Designing a minibinder against a Spirosoma head-tail adaptor protein

The target is a head-tail adaptor protein from Spirosoma, or possibly one domain of it. The site consists mostly of strands and their adjoining loops, with a mix of hydrophobic, polar and acidic side chains. The binder is a helical protein of 77 residues.

Target sequence: MIKQYPYQLWVLAVAESDVDNQGNFLESESQFVLTASCRDEANTGGQTVQLADSSTIKYDTLIQLPKSCPVIEAGASIKVLDGSTLRVEGIVKRFSRDQLHCRLWV

Starting binder: QLEFKSRKELLRFLYGNPELAYLIWRDIMKANGFSDEEVEGARDQFFQSPRVTFNPSARPFRYTKDELAAMVNARLQ

In silico complex, binder last:
Amino acid sequence: MIKQYPYQLWVLAVAESDVDNQGNFLESESQFVLTASCRDEANTGGQTVQLADSSTIKYDTLIQLPKSCPVIEAGASIKVLDGSTLRVEGIVKRFSRDQLHCRLWV
Amino acid sequence: QLEFKSRKELLRFLYGNPELAYLIWRDIMKANGFSDEEVEGARDQFFQSPRVTFNPSARPFRYTKDELAAMVNARLQ
């Protein structure tokens, strides 16, 4: 049976600097974080996507996501992994939430 | 039973107890549809940066302070 979302979307996230319970300084940290299951599709046809400001750009990869996926802001760094295998790496151009699924253009 | 005055206080407690935080994070990830393999594949990254990985402001972390506290207290029994 073919899985609808067989790959893993990882998104670069940041924890800002803070102080722990004992008063010790904690520096800001960043790391890619497992965020959603997904399926990537290469844009072999040179298609474009309309951005929020109505401009149009080409994208490299369309990523299909379940509708429960959190919002992923344009400009975010992402990776798509199949286990340990890197499939896609890039910067988000647009995120869209539909009734049945989400989409991410990278 | 531990009581927490705020979500921030609860999270600071969890970050000071990373093995417990991992178990709670793992429970939440599985409840939100991630497979055992996906969660295990993220284990090393969790321990590199628990504060980044366990972010209650983002999905799948929809739990209130009281719900998270209940999960903490259940694990401490």
């Amino acid at each position: 049976m073919i899985k609808q979302y067989p790959y893993q979307l990882w998104v670069l996230a940041v924890a800002e600097s803070d102080v722990d319970n004992q008063g010790n300084f904690l520096e800001s940290e960043s790391q890619f974080v497992l965020t959603a299951s997904c399926r990537d599709e290469a844009n072999t046809g040179g298609q474009t996507v309309q951005l929020a400001d109505s401009s149009t750009i080409k994208y490299d990869t369309l990523i299909q996501l379940p509708k429960s996926c959190p919002v992923i802001e344009a400009g975010a760094s992402i990776k798509v992994l199949d286990g340990s295998t890197l499939r896609v790496e890039g910067i988000v151009k647009r995120f869209s939430r539909d009734q049945l699924h989400c989409r991410l253009w990278v | 039973q531990l009581e927490f005055k705020s979500r921030k206080e609860l999270l600071r407690f969890l970050y000071g107890n990373p093995e417990l935080a991992y178990l709670i994070w793992r429970d939440i990830m599985k409840a939100n549809g991630f497979s055992d393999e996906e969660v295990e594949g993220a284990r090393d990254q969790f321990f590199q940066s628990p504060r980044v990985t366990f972010n209650p402001s983002a999905r799948p972390f929809r739990y209130t302070k009281d719900e998270l506290a209940a999960m903490v207290n259940a694990r401490l029994q």

All structures and outcomes here are computed, with predicted models judged at the interface, and none is measured. Each step edits the best design so far, called the reference, which at first is the starting binder.

1. Problem: Binder F34, in a loop, rests on target L34, T35 and A36, while Q48 in helix 3 only grazes target E29 and Q31. What does F34W/Q48E do? Solution: Predicted binding is greatly reduced, and no reliable complex emerges. Tryptophan may be too bulky, or glutamate may repel E29, but the pair cannot be separated.

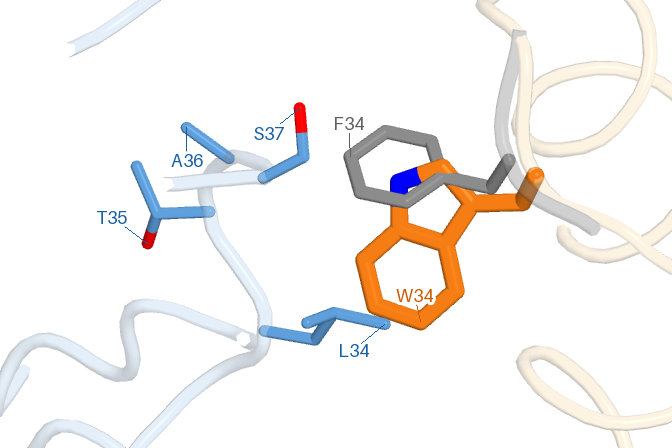
F34W near target L34, T35, A36 and S37, with the old side chain gray, the new one orange and target residues blue. Each close-up shows one of several predicted models, with close polar atoms joined by dashes; some don't hold up in repeat predictions, and the text doesn't count them.

2. Problem: Binder Q45 in helix 3 lies against target W10 and Q31, and its backbone hydrogen-bonds to Q31. How does Q45Y fare? Solution: It brings a large predicted loss, leaving the binder's placement uncertain. An aromatic ring might seem a natural partner for W10, but there is probably too little room.

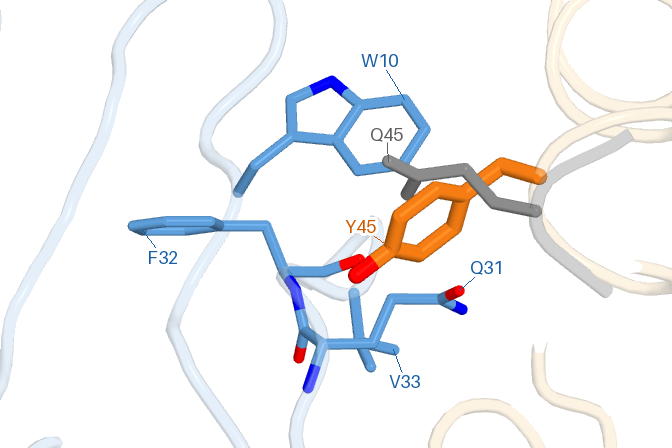
Q45Y beside target W10, Q31, F32 and V33.

3. Problem: Binder R51 in helix 4 touches target A15 and L26, hydrogen-bonds to the backbone of E16 and E27, and forms a salt bridge with E29. What follows from changing it along with Q45, in Q45N/R51P? Solution: This is a much poorer predicted binder, with no settled position. Proline cannot supply arginine's charge or hydrogen bonds, which makes it a plausible culprit, though Q45N is not tested alone.

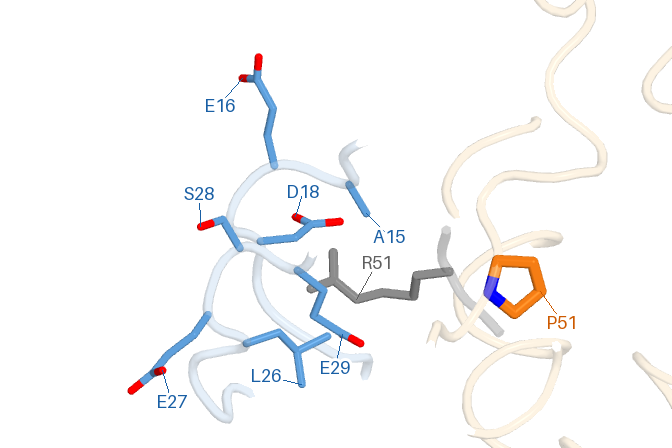
R51P near target A15, E16, L26, E27 and E29.

4. Problem: In binder helix 4, V52 nestles against target A13, A15, E29 and Q31, while R59 sits near the like-charged target R97. What about V52F/R59L? Solution: The pair is expected to hurt badly, and the model finds no convincing fit. Any relief of charge repulsion may be outweighed by crowding phenylalanine into valine's space.

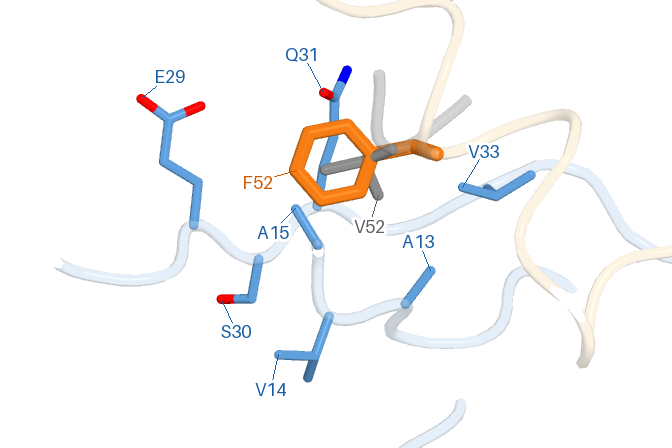
V52F beside target A13, A15, E29 and Q31.

5. Problem: Binder R12 in helix 1 forms a salt bridge with target D18 and hydrogen-bonds to the backbone of V19. What does R12P do? Solution: Predicted binding is reduced. Proline merely brushes target N21, so the lost polar contacts probably matter, and the helix may also be strained.

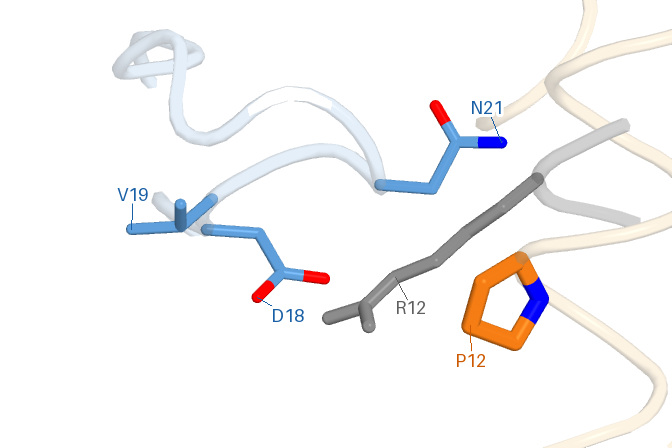
R12P near target D18, V19 and N21.

6. Problem: Binder F34 covers target L34, T35 and A36, and Q45 meets W10 and Q31. How does F34V/Q45S compare? Solution: The predicted loss is large, with no dependable binding arrangement. Both side chains shrink, perhaps leaving gaps along this strand.

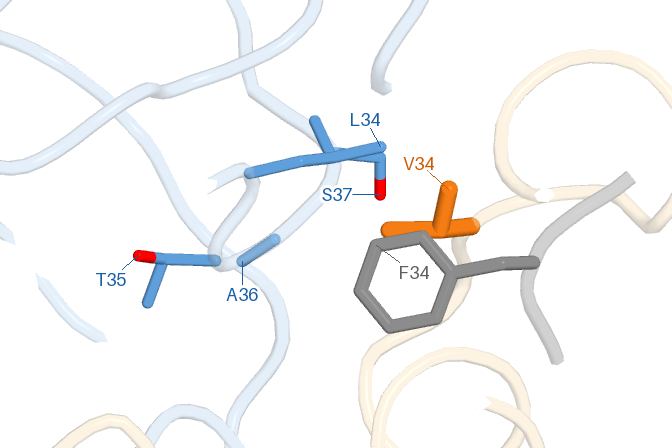
F34V near target L34, T35, A36 and S37.

7. Problem: Binder R12 pairs with target D18, and Q45 lies on W10 and Q31. What happens with R12N/Q45M? Solution: Predicted binding falls sharply, and the complex becomes uncertain. Asparagine gives up the salt bridge and methionine has no amide, so either could contribute.

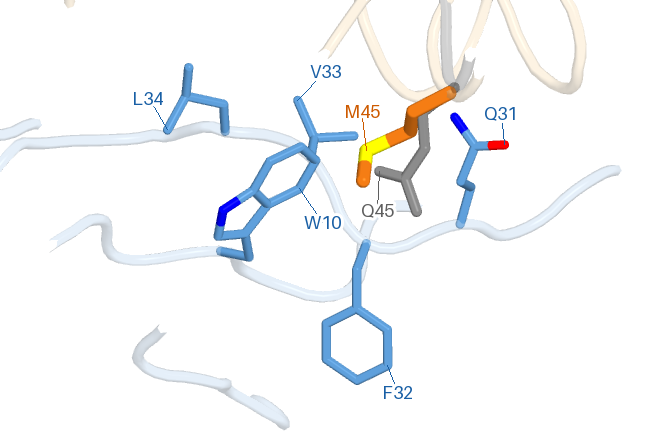
Q45M beside target W10, Q31, F32, V33 and L34.

8. Problem: Binder Q45 contacts target W10 and Q31, while P56 in helix 4 has no lasting target contact. What comes of Q45N/P56Y? Solution: Predicted binding is greatly improved, and this becomes the reference. N45 keeps the old contacts and adds hydrogen bonds to Q31 and the F32 backbone. Y56 spreads over target V11, A13, V33 and T35. Binder R12 also settles against V19, D20 and N21, although E38 and A42 lose packing on target Q8 and L34, respectively. The shorter amide seems well placed for the strand, and tyrosine probably buries a largely hydrophobic patch, but neither edit can take sole credit.

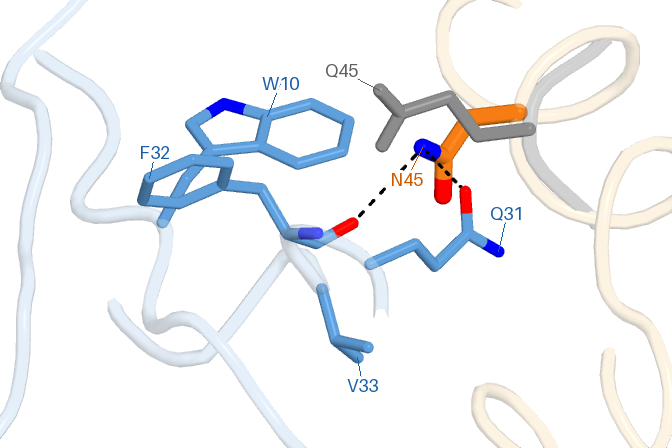
Q45N beside target W10, Q31, F32 and V33.

9. Problem: Binder R12 and R51 form salt bridges with target D18 and E29, respectively. What is the effect of R12D/R51P? Solution: It is expected to hurt greatly, and no trustworthy complex is found. Neither salt bridge can form, and aspartate would place a negative charge near D18 and D20.

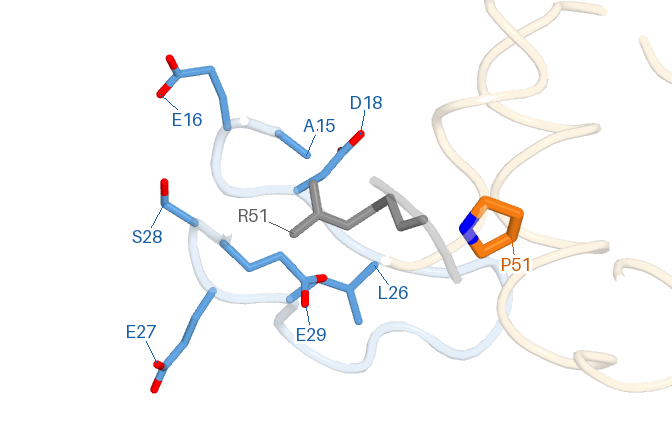
R51P near target A15, E16, L26, E27 and E29.

10. Problem: Binder S49, in a loop, hydrogen-bonds to target E29 and touches Q31, while R51 also engages E29. How does S49P/R51Q fare? Solution: It is a far poorer predicted binder, with no clear placement. Losing both the hydroxyl and the positive charge probably deprives E29 of its partners, and proline may distort the loop.

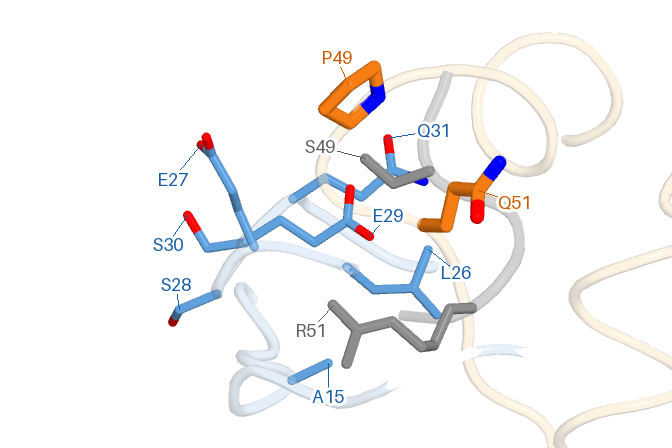
S49P and R51Q near target L26, E27, E29 and Q31.

11. Problem: Binder F34 still rests on target L34, T35 and A36. What does F34H do? Solution: Predicted binding is essentially unchanged, and the reference keeps F34. Histidine packs only against A36, while binder E38 regains its packing on target Q8. This suggests that a smaller, more polar ring is tolerated here.

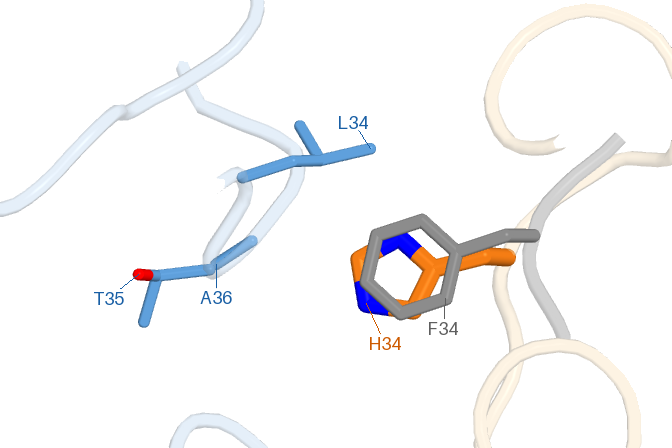
F34H beside target L34, T35 and A36.

12. Problem: Binder R12 reaches target D18, and R51 spans A15, E16, L26, E27 and E29. What about R12Q/R51P? Solution: Another large predicted loss follows, without a credible complex. Glutamine avoids the repulsion possible in step 9, yet both positive charges are still missing. Every R51P variant has fared badly, though always with a second edit.

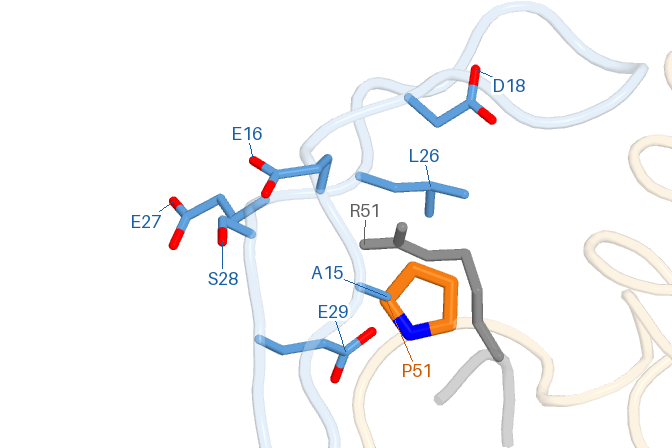
R51P near target A15, E16, L26, E27 and E29.

13. Problem: Neither binder Q1, at the chain's start, nor F61 in helix 4 touches the target consistently. What does Q1G/F61Y do? Solution: Predicted binding is improved, and both edits enter the reference. Y61 lies against target P70 and hydrogen-bonds to the V71 backbone, while G1 makes no steady contact. Tyrosine's added hydroxyl is the likelier explanation, although the edits are not separated.

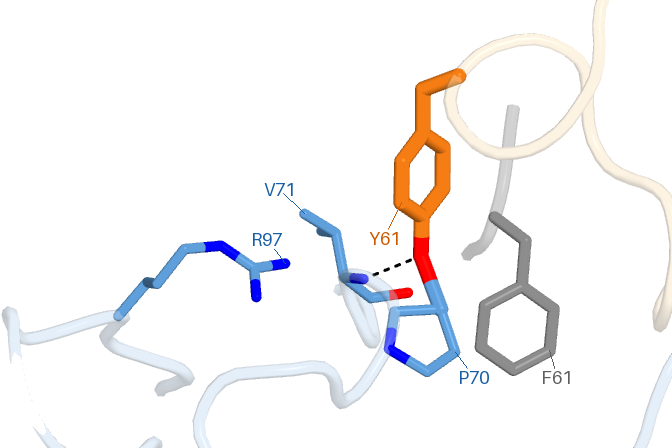
F61Y near target P70, V71 and R97.

14. Problem: Binder R51 pairs with target E29, and Y56 covers V11, A13, V33 and T35. What results from R51E/Y56S? Solution: Predicted binding is greatly reduced, and the binder shifts. E51 retains only A15, S56 just skims the surface, and binder R12 loses its salt bridge to target D18. Charge reversal near E29 and removal of the ring are both plausible causes.

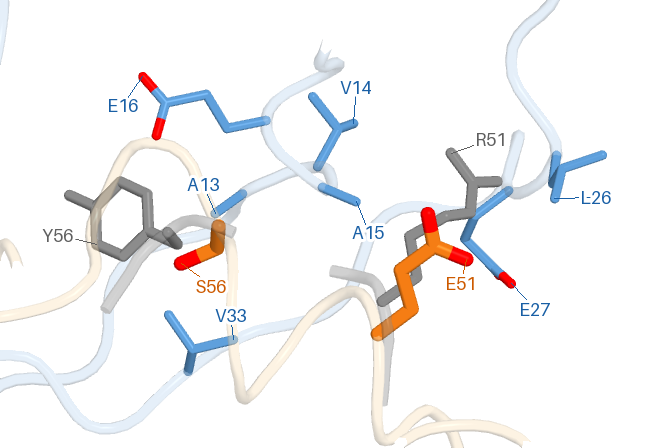
R51E and Y56S near target A13, A15, E16, L26, E27 and V33.

15. Problem: Binder R12 engages target D18, V19, D20 and N21, while Y61 contacts P70 and V71. How does R12K/Y61F compare? Solution: The pair gives a predicted loss. Lysine keeps the D18 salt bridge and hydrogen-bonds to the V19 backbone, but F61 has no steady contact. Binder Y15 and R62 also lose packing on target D20 and P70, respectively, while P60 gains it on P70. The result fits a role for tyrosine's hydroxyl, though lysine may share the blame.

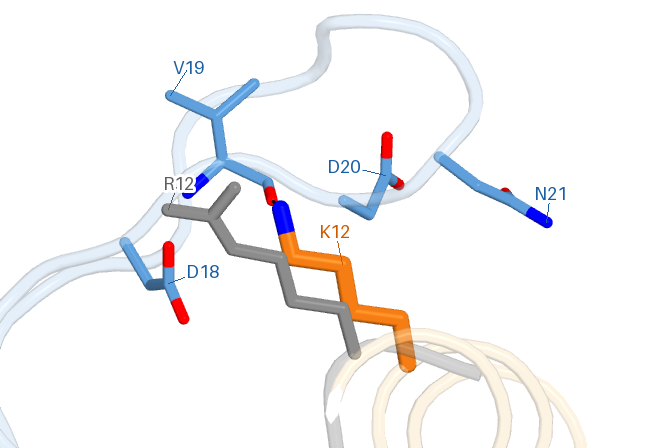
R12K beside target D18, V19, D20 and N21.

16. Problem: Binder I24 in helix 2 has no persistent target contact. What does I24V do? Solution: Predicted binding stays about the same, so the reference retains I24. Valine makes no steady contact either, and modest packing gains elsewhere bring no clear benefit.

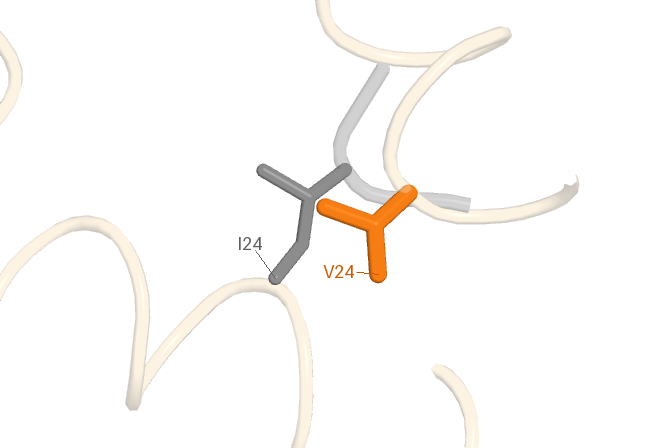
I24V, with no target residue close enough to be drawn.

17. Problem: Binder P60 in helix 4 makes no steady contact with the target in the reference. What comes of P60V? Solution: It is expected to help, and it joins the reference. V60 packs against target P70, and binder Y61 gains a hydrogen bond to the backbone of target T35. Binder R59 and R62 lose their contacts with V71 and P70, respectively. Valine probably suits the nonpolar proline ring, and it may also let the helix sit more comfortably.

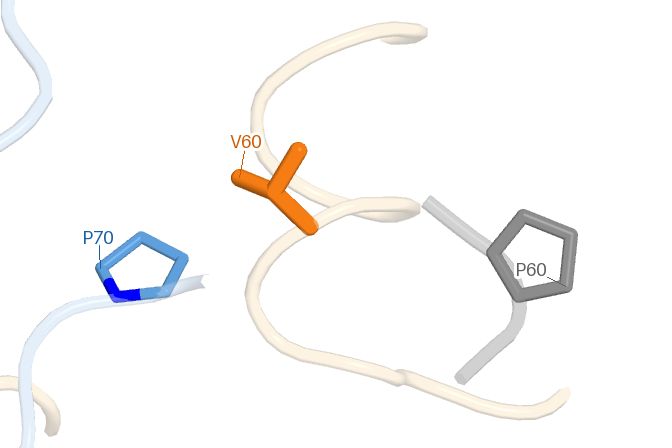
P60V beside target P70.

The best design carries Q1G/Q45N/P56Y/P60V/F61Y. It is a far better predicted binder than the start, and its interface is modelled with confidence.

Final binder: GLEFKSRKELLRFLYGNPELAYLIWRDIMKANGFSDEEVEGARDNFFQSPRVTFNYSARVYRYTKDELAAMVNARLQ

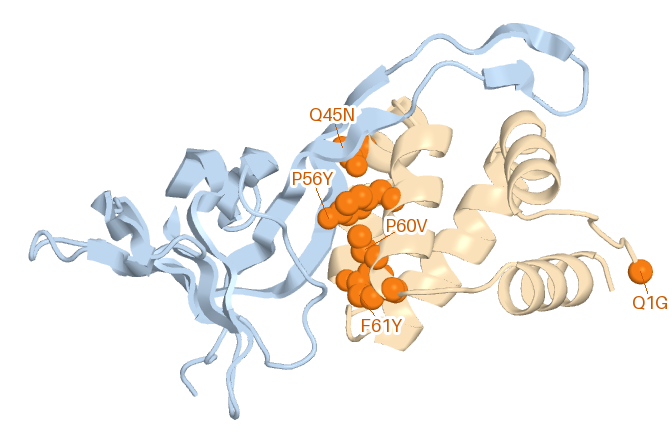
The final complex, with the target pale blue, the binder pale orange and side chains that differ from the start shown as orange spheres.

For this target, the predictions favor arginines at binder positions 12 and 51, facing target D18 and E29, with S49 also hydrogen-bonding to E29. Along the strands, they favor a short amide at binder 45 for target Q31 and F32, a compact hydrophobic residue at 52, and tyrosine at 56 over target V11, A13, V33 and T35. Near target P70, they favor valine at binder 60 and tyrosine at 61. Binder 34 accepts phenylalanine or histidine.

The predictions argue against tyrosine at binder 45 and proline at 12. More tentatively, because the evidence comes from paired edits, they discourage removing or reversing either arginine's charge, putting proline at 49 or 51, enlarging 52, and shrinking 56 to serine.